# Nanobody changes against a Pseudomonas Ig-like domain

The target is a bacterial Ig-like domain-containing protein from Pseudomonas.

Target sequence: MSTSQSNAIVPTIVSVKGASGVEIANGGTTIETSVTLAGTAEPAQKVEVFDGAFAKGAAAVDPTGKWALSLTGLSVGLHSITAKALYGAGDASLPRTFTVVLNK

Starting nanobody, numbered sequentially along the chain: EVQLVESGGGLVQAGESLRLSCAASGSLSGILFMGWYRQPPGKQREGVAAIYSDGTTQYAESVKGRFAISKANAKNTVYLQMNSLRPEDTAVYYCKVETRYADYWGQGTQVTVSS

In silico complex, binder last:
Amino acid sequence: MSTSQSNAIVPTIVSVKGASGVEIANGGTTIETSVTLAGTAEPAQKVEVFDGAFAKGAAAVDPTGKWALSLTGLSVGLHSITAKALYGAGDASLPRTFTVVLNK
Amino acid sequence: EVQLVESGGGLVQAGESLRLSCAASGSLSGILFMGWYRQPPGKQREGVAAIYSDGTTQYAESVKGRFAISKANAKNTVYLQMNSLRPEDTAVYYCKVETRYADYWGQGTQVTVSS
């Protein structure tokens, strides 16, 4: 990962919220199967968001350097989310994790 | 130093099976998932299957019902059982381990499925 004086901003994942709007902490749990991801990256560029090995969609980065993407249909179990720059060297964020549990 | 070594690739006929193995050497901590990716000729690398540290699995739609991923935690080894192989499964298959700190890739193993 290129982080220091590189030409491109490395994506980050800042928040994960369920449909209720409640923040799901990194490593936290939720009964929600839909979440909204938000983060930062290079303004006016795009990121590609992955859940584990699989791309879930691209998000445009606004002029203030913010992006968001909603995911639906999340399976029960651990999710490891990363955002990969679709610019520069293709640097990726650190993983943001959470676990979807059944409503018991 | 962490090294991933894939094995089990080869040339087979359509409809046959192969089992890929990926063994991690060295010290790994913070494993989130272990998985297989493939790069078909002239195409970009794509995710095939992954198994998370909690035991849950993911598969590409094109391989569901034909491929099964499993792991041996004590050996830091992940397996991909590939059944009912098709020519479209021809690719270099790569192992990946994602941890909280870094991800690691193997060198790849060729799988060729002839009709």
């Amino acid at each position: 990962m290129s982080t220091s004086q590189s030409n491109a901003i490395v994506p980050t994942i800042v928040s994960v919220k369920g449909a209720s709007g409640v923040e799901i902490a990194n490593g936290g749990t939720t009964i929600e199967t839909s979440v909204t991801l938000a983060g930062t990256a290079e303004p006016a560029q795009k990121v590609e968001v992955f859940d584990g090995a699989f791309a879930k969609g691209a998000a445009a980065v606004d002029p203030t350097g913010k992006w968001a993407l909603s995911l639906t249909g999340l399976s029960v179990g651990l999710h490891s989310i990363t955002a990969k720059a679709l610019y520069g060297a293709g640097d990726a964020s650190l993983p943001r994790t959470f676990t979807v549990v059944l409503n018991k | 130093e962490v090294q991933l070594v894939e094995s089990g690739g080869g040339l087979v006929q359509a409809g046959e099976s192969l089992r890929l193995s990926c063994a991690a050497s060295g010290s790994l901590s913070g494993i989130l998932f272990m998985g297989w990716y493939r790069q078909p000729p002239g195409k970009q690398r794509e995710g095939v299957a992954a198994i998370y540290s909690d035991g849950t699995t993911q598969y590409a739609e094109s391989v569901k019902g034909r491929f099964a991923i499993s792991k041996a935690n004590a050996k830091n080894t992940v397996y991909l059982q590939m059944n009912s192989l098709r020519p479209e499964d021809t690719a270099v298959y790569y192992c990946k381990v994602e941890t909280r700190y870094a991800d690691y890739w193997g060198q790849g193993t060729q799988v060729t499925v002839s009709s």

Every structure and binding effect described here is computed, and none has been measured.

## The CDR loops and the surface around target S80

The first mutant, T56S/E98M, is much less likely to bind than the starting design, by the model. In the binder's CDR3, E98 hydrogen-bonds to target S80 and rests against target P95. Methionine keeps the proline contact but has no comparable polar tip, and the bond disappears. In CDR2, T56 only grazes target V76, G77 and L78, and the smaller serine makes no lasting contact. Either loss could contribute, and the starting design remains the current lead.

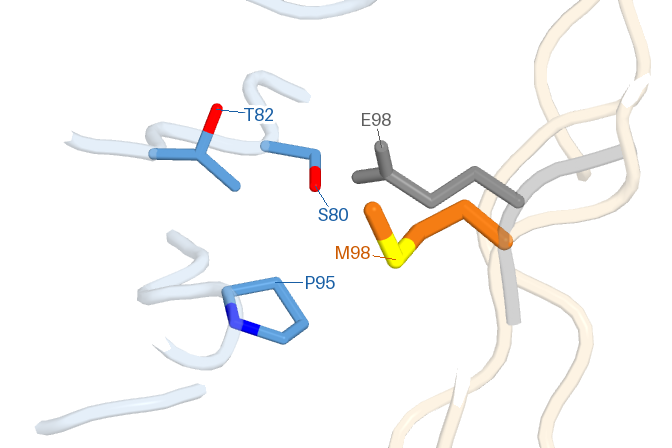
E98M near target S80, T82 and P95, with the old side chain in gray, the new one in orange and target residues in blue. Only one of the repeated predictions is pictured each time, with dashes for its possible hydrogen bonds; some don't hold up in repeat predictions, and the text doesn't count them.

With Y52N/D54T, predicted affinity is lower. The binder's Y52, in CDR2, hydrogen-bonds to the backbone of target G52 and lies against L78 and H79. Its neighbor D54 both touches target L78 and bonds to its backbone. The new asparagine and threonine each bond to that backbone, but the packing and the G52 bond are gone. Polar contacts alone may not make up for the lost cover over the target's leucine.

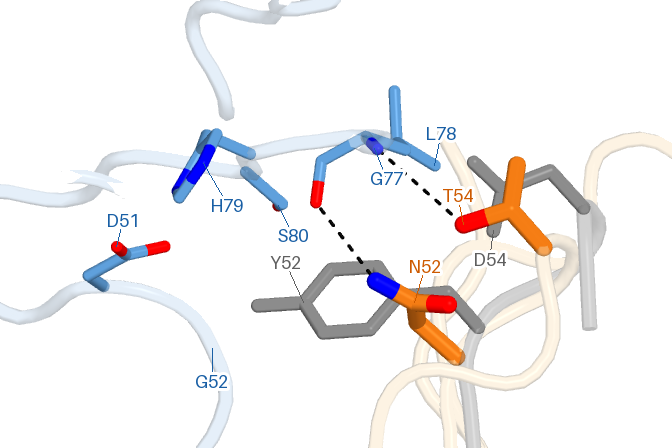
Y52N and D54T beside target D51, G52, L78, H79 and S80.

L32M/A50M is predicted to be strongly deleterious. L32, in the binder's CDR1, sits against target P95 and T97, whereas methionine retains only T97. In CDR2, A50 hardly reaches target A53, while M50 meets G52, A53 and F54. Binder Y52 also gains packing and a backbone hydrogen bond at target S80. Added contact is therefore no guarantee of improvement. The lost proline contact or crowding at position 50 might outweigh it.

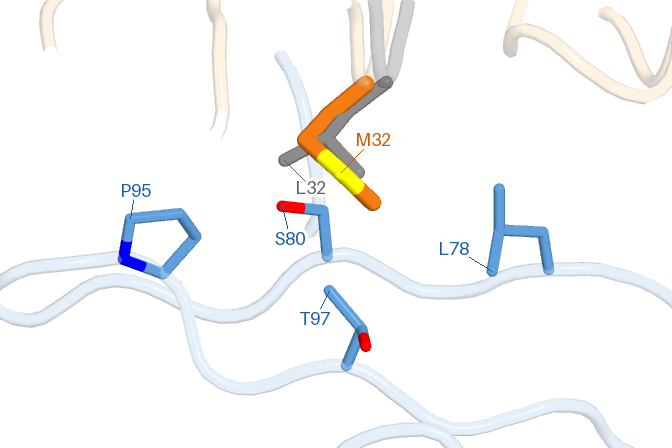
L32M with target L78, S80, P95 and T97.

R100K is predicted to be neutral, and the lead stays as it is. This CDR3 arginine brushes target L94 and P95, and lysine brushes only P95. A swap that preserves charge at the margin of the interface probably has little to disturb.

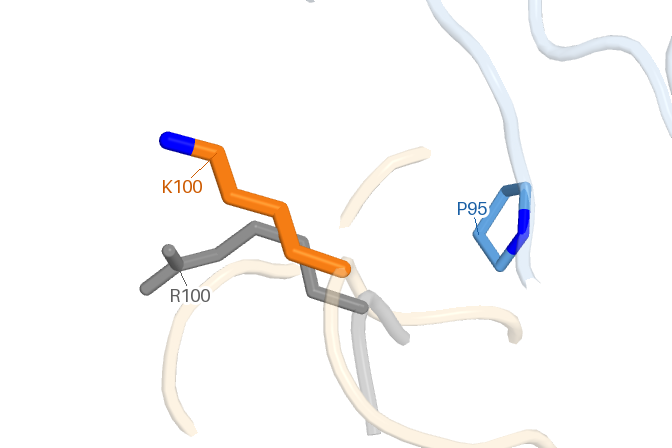
R100K next to target P95.

Predicted affinity falls with Y52I/D54E. Isoleucine touches target G52 and S80 but cannot form the tyrosine's hydrogen bond. Glutamate, one carbon longer than aspartate, gives up the bond to the target's L78 backbone and only skims L78, S80 and T97.

The binder also shifts position. Its E98 trades target S80 for a salt bridge with K84, its R100 forms a backbone-to-backbone bond with target A92, and its Q58 meets target G52. Meanwhile, binder L32 leaves target T97 and framework residue Y37 leaves target A53. The new contacts apparently do not repay those surrendered.

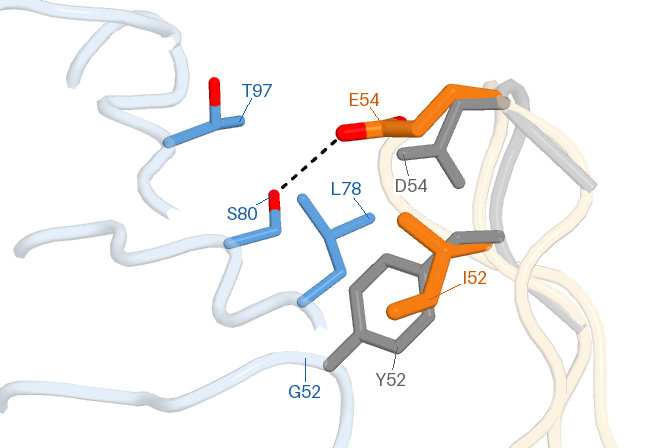
Y52I and D54E near target G52, L78, S80 and T97, with the old binder superimposed on the new pose.

## Position 98 and its CDR1 neighbors

The model finds L32G/E98D far less likely to bind. It cannot place this mutant reliably, so only the old contacts offer clues. Glycine removes the side chain that meets target P95 and T97, and aspartate may be too short to reach target S80 as glutamate does.

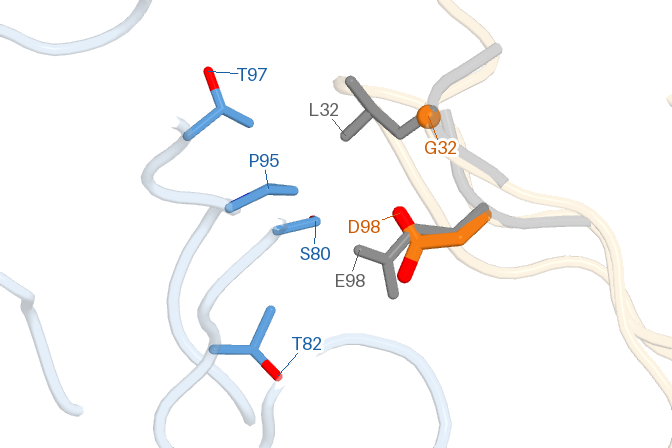
L32G and E98D overlaid on the earlier design's pose, with target S80, T82, P95 and T97.

E98Q is predicted to be beneficial, and this mutant becomes the current lead. Glutamine keeps the hydrogen bond to target S80, although the packing against P95 drops away here. Binder Y52 now touches target S80 as well. Because the change comes alone, the gain belongs to it. Glutamine has glutamate's reach without its charge, which plausibly makes it easier to bury against an uncharged patch.

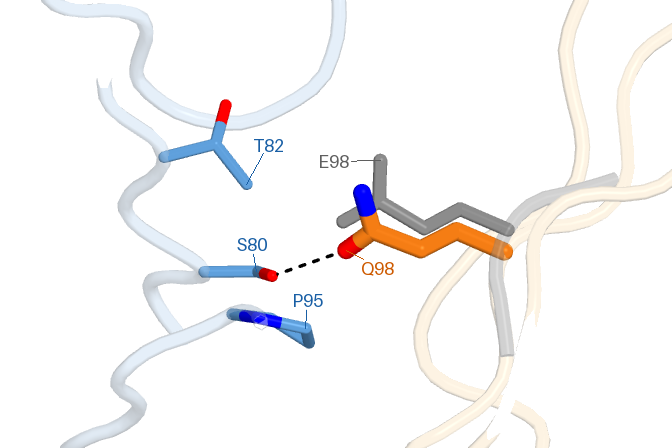
E98Q with target S80, T82 and P95.

F33S/Q98W sharply lowers predicted affinity and yields no trustworthy model of the complex. In the lead, F33 of CDR1 lies over target G52 and Q98 bonds to target S80. Glycine leaves the target backbone exposed to a flat ring, and serine would cover little of it. Tryptophan may also be too bulky at position 98, but the two effects cannot be separated.

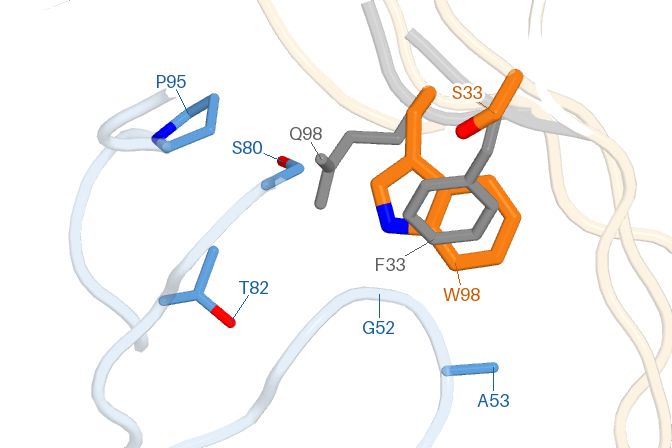
F33S and Q98W placed on the earlier design's pose, near target G52, A53, S80 and P95.

## CDR2 between target D51 and L78

Y52L/Y59D is much less likely to bind, by the model. In the current lead, binder Y52 hydrogen-bonds to target D51 and the G52 backbone and lies along L78, H79 and S80. Leucine touches only G52. Binder position 59 has just a glancing contact with target F54, whether it holds tyrosine or aspartate.

The pose moves, breaking binder D54's bond to target L78 and pulling L32 from target T97 and Y37 from target A53. Instead, binder L32 meets target T82, Q58 meets G52, and R100 bonds to the A92 backbone. The leucine need not be the cause, since replacing Y59 with a charged residue could unsettle the nanobody's own structure.

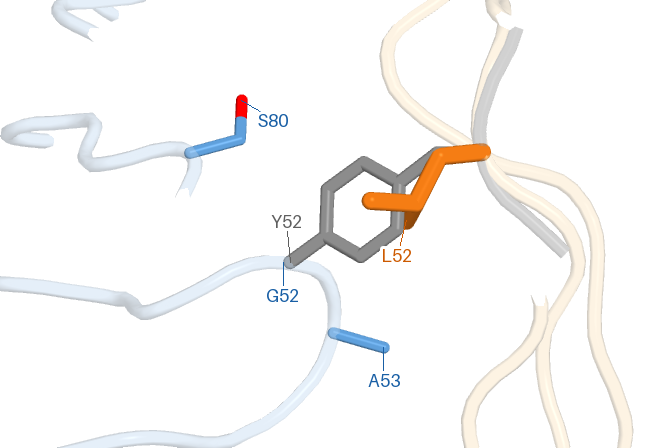
Y52L near target G52, A53 and S80, with the old binder aligned to the new pose.

Predicted affinity rises with Y52K/T56N, making it the current lead. The lysine gives up the tyrosine's packing but forms a salt bridge with target D51 and a hydrogen bond to the L78 backbone. Asparagine replaces the faint contacts of T56 with a hydrogen bond to the backbone of target V76, and binder L32 extends its contact to target S80. A positive charge suits the target's aspartate and an amide suits exposed loop backbone, so either change could be helping.

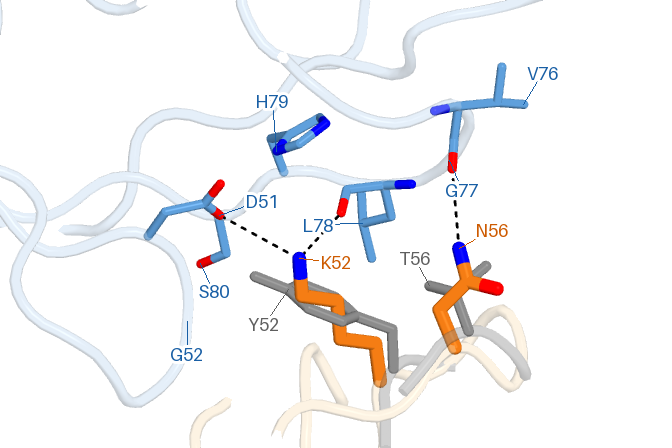
Y52K and T56N among target D51, G52, V76, G77, L78 and H79.

## Positions 32 and 58, on opposite sides of the interface

L32Y/Q58G is predicted to be highly deleterious, and its placement on the target is uncertain. The lead's L32 fits against target S80, P95 and T97, where a tyrosine ring may be too large. Its Q58, in CDR2, hydrogen-bonds to the backbone of target D51 and A53 and leans on F54. Glycine has no side chain with which to do either job.

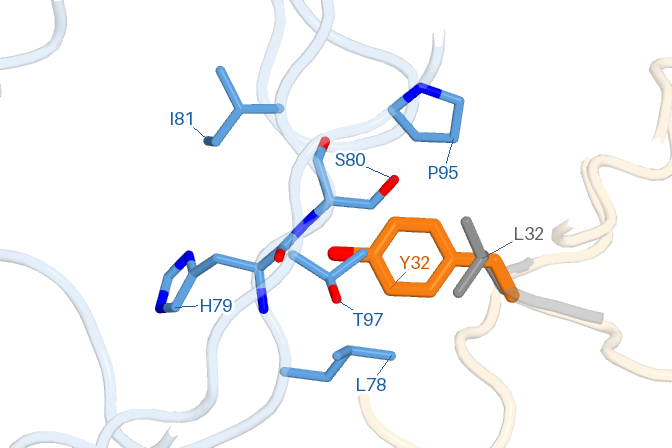
L32Y superimposed on the earlier design's pose, with target L78, S80, P95 and T97.

For L32Q/Y59L, predicted affinity is again far lower, with no dependable binding geometry. Glutamine puts a polar amide where leucine offers a nonpolar surface to target S80, P95 and T97. Binder Y59 scarcely contacts target F54, so any cost of replacing it may be indirect. Both mutants that alter Y59 fare poorly, though each carries another change.

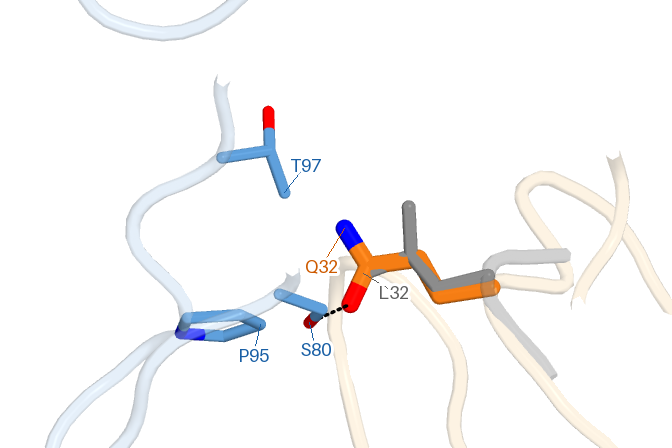
L32Q beside target S80, P95 and T97.

The model rates N56T/Q58M as much less likely to bind and cannot settle on a pose. Restoring threonine removes the amide that bonds to target V76. Methionine is about as long as glutamine but cannot reproduce its bonds to the target's D51 and A53 backbone. Since earlier leads bind in the model with T56, suspicion falls more on Q58M, although it is not tested alone.

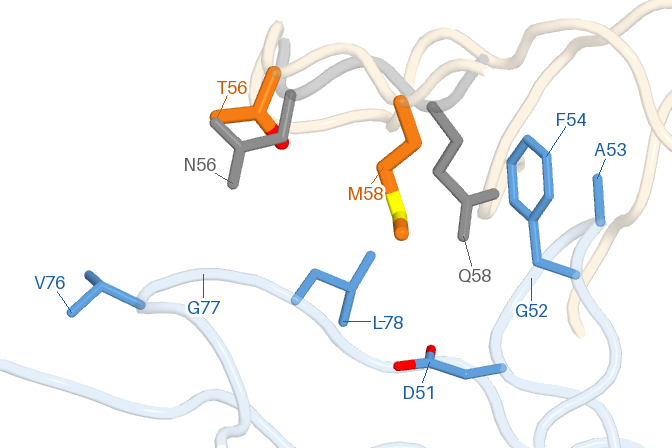
N56T and Q58M with target D51, A53, F54, V76 and L78.

## Around target L78 and the G52–A53 loop

K52L/D103T has higher predicted affinity and takes over as the current lead. Binder position 52 loses its salt bridge to target D51 and its backbone bond to L78, and the leucine nestles against L78 instead. Binder F33 gains contact with target S80, while Q98 loses its hydrogen bond there. Position 103, in CDR3, has no persistent target contact before or after.

Leucine against leucine may bury nonpolar surface without the cost of stripping water from a charge. D103T could also act indirectly, so neither change can claim the gain. L52 also appears in the poorly rated Y52L/Y59D mutant, which shows how misleading it can be to judge one residue from a double change.

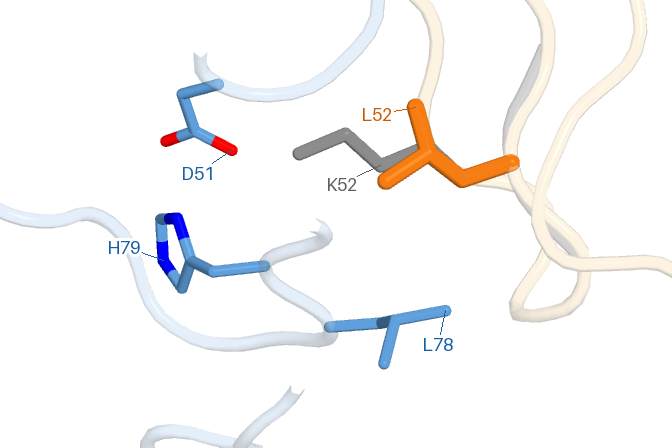
K52L with target D51, L78 and H79.

F33W leaves predicted affinity about the same and is not carried forward. Like phenylalanine, tryptophan covers target G52 and A53. It loses the contact with S80, while binder Y37 gains a hydrogen bond to the target's A53 backbone. Either aromatic ring seems able to serve this loop of small residues.

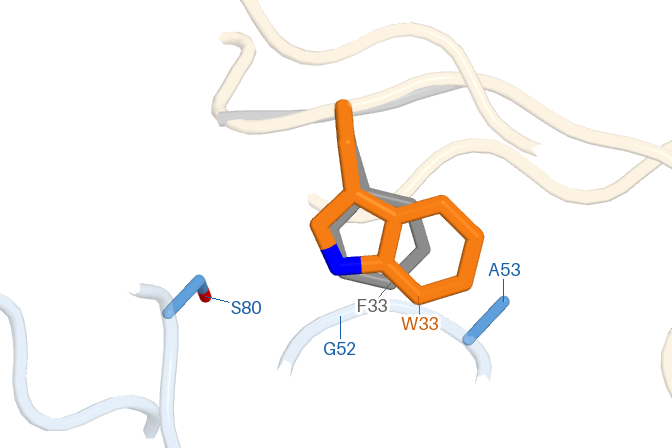
F33W against target G52, A53 and S80.

N56Q is predicted to be neutral, so the lead keeps its asparagine. The longer amide exchanges the bond to the target's V76 backbone for bonds to S75 and the L78 backbone, and it touches G77. This stretch of the target appears to offer alternative partners of similar value.

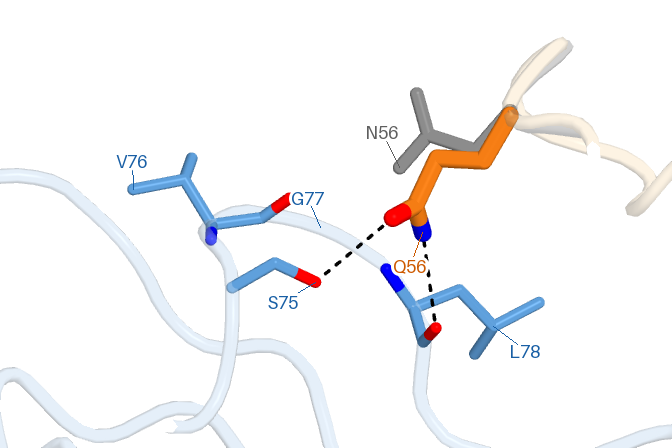
N56Q along target S75, V76, G77 and L78.

With L32F/D54S, predicted affinity drops steeply and the model finds no convincing arrangement. Phenylalanine may crowd the spot that leucine occupies against target S80, P95 and T97. Serine is shorter than aspartate and uncharged, and may fail to hold the target's L78 backbone. The contribution of each is unresolved.

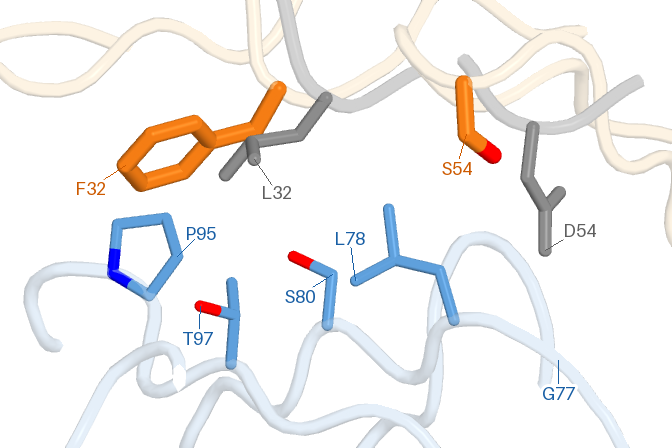
L32F and D54S near target G77, L78, S80, P95 and T97.

## The interface as a whole

The best design overall is the lead produced by K52L/D103T. Relative to the start it carries Y52L/T56N/E98Q/D103T. By the model it is far more likely to bind, and its interface is predicted with confidence.

Final sequence: EVQLVESGGGLVQAGESLRLSCAASGSLSGILFMGWYRQPPGKQREGVAAILSDGNTQYAESVKGRFAISKANAKNTVYLQMNSLRPEDTAVYYCKVQTRYATYWGQGTQVTVSS

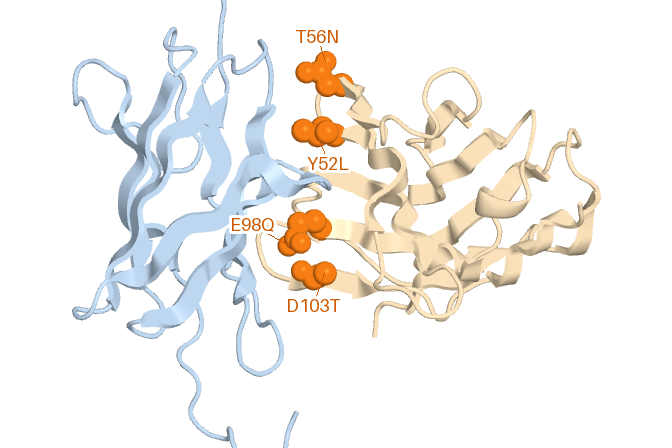
The whole final complex, with the target in pale blue, the binder in pale orange and side chains that differ from the start as orange spheres.

The predictions favor a binder that combines nonpolar packing with hydrogen bonds to the target's exposed backbone. In CDR1, they favor leucine at 32 against target S80, P95 and T97, and an aromatic ring at 33 over target G52 and A53. Framework residues Y37 and A60, never varied here, rest against target A53 and F54 respectively.

In CDR2, the favored pattern is aspartate at 54 for the target's L78 backbone, asparagine or glutamine at 56 for the loop around V76, and glutamine at 58 for the D51 and A53 backbone. Position 52 accepts different chemistries depending on its surroundings: lysine can pair with target D51, while the best design sets leucine against L78. In CDR3, the predictions prefer neutral glutamine to glutamate at 98, where it finally lies against target P95 without needing the S80 bond. Position 100 accepts arginine or lysine.

The predictions argue against replacing binder L32, D54, Q58 or Y59, enlarging A50, shrinking F33 to serine, or putting methionine, aspartate or tryptophan at 98. All of these warnings come from double changes, so they mark risks without proving any single substitution harmful.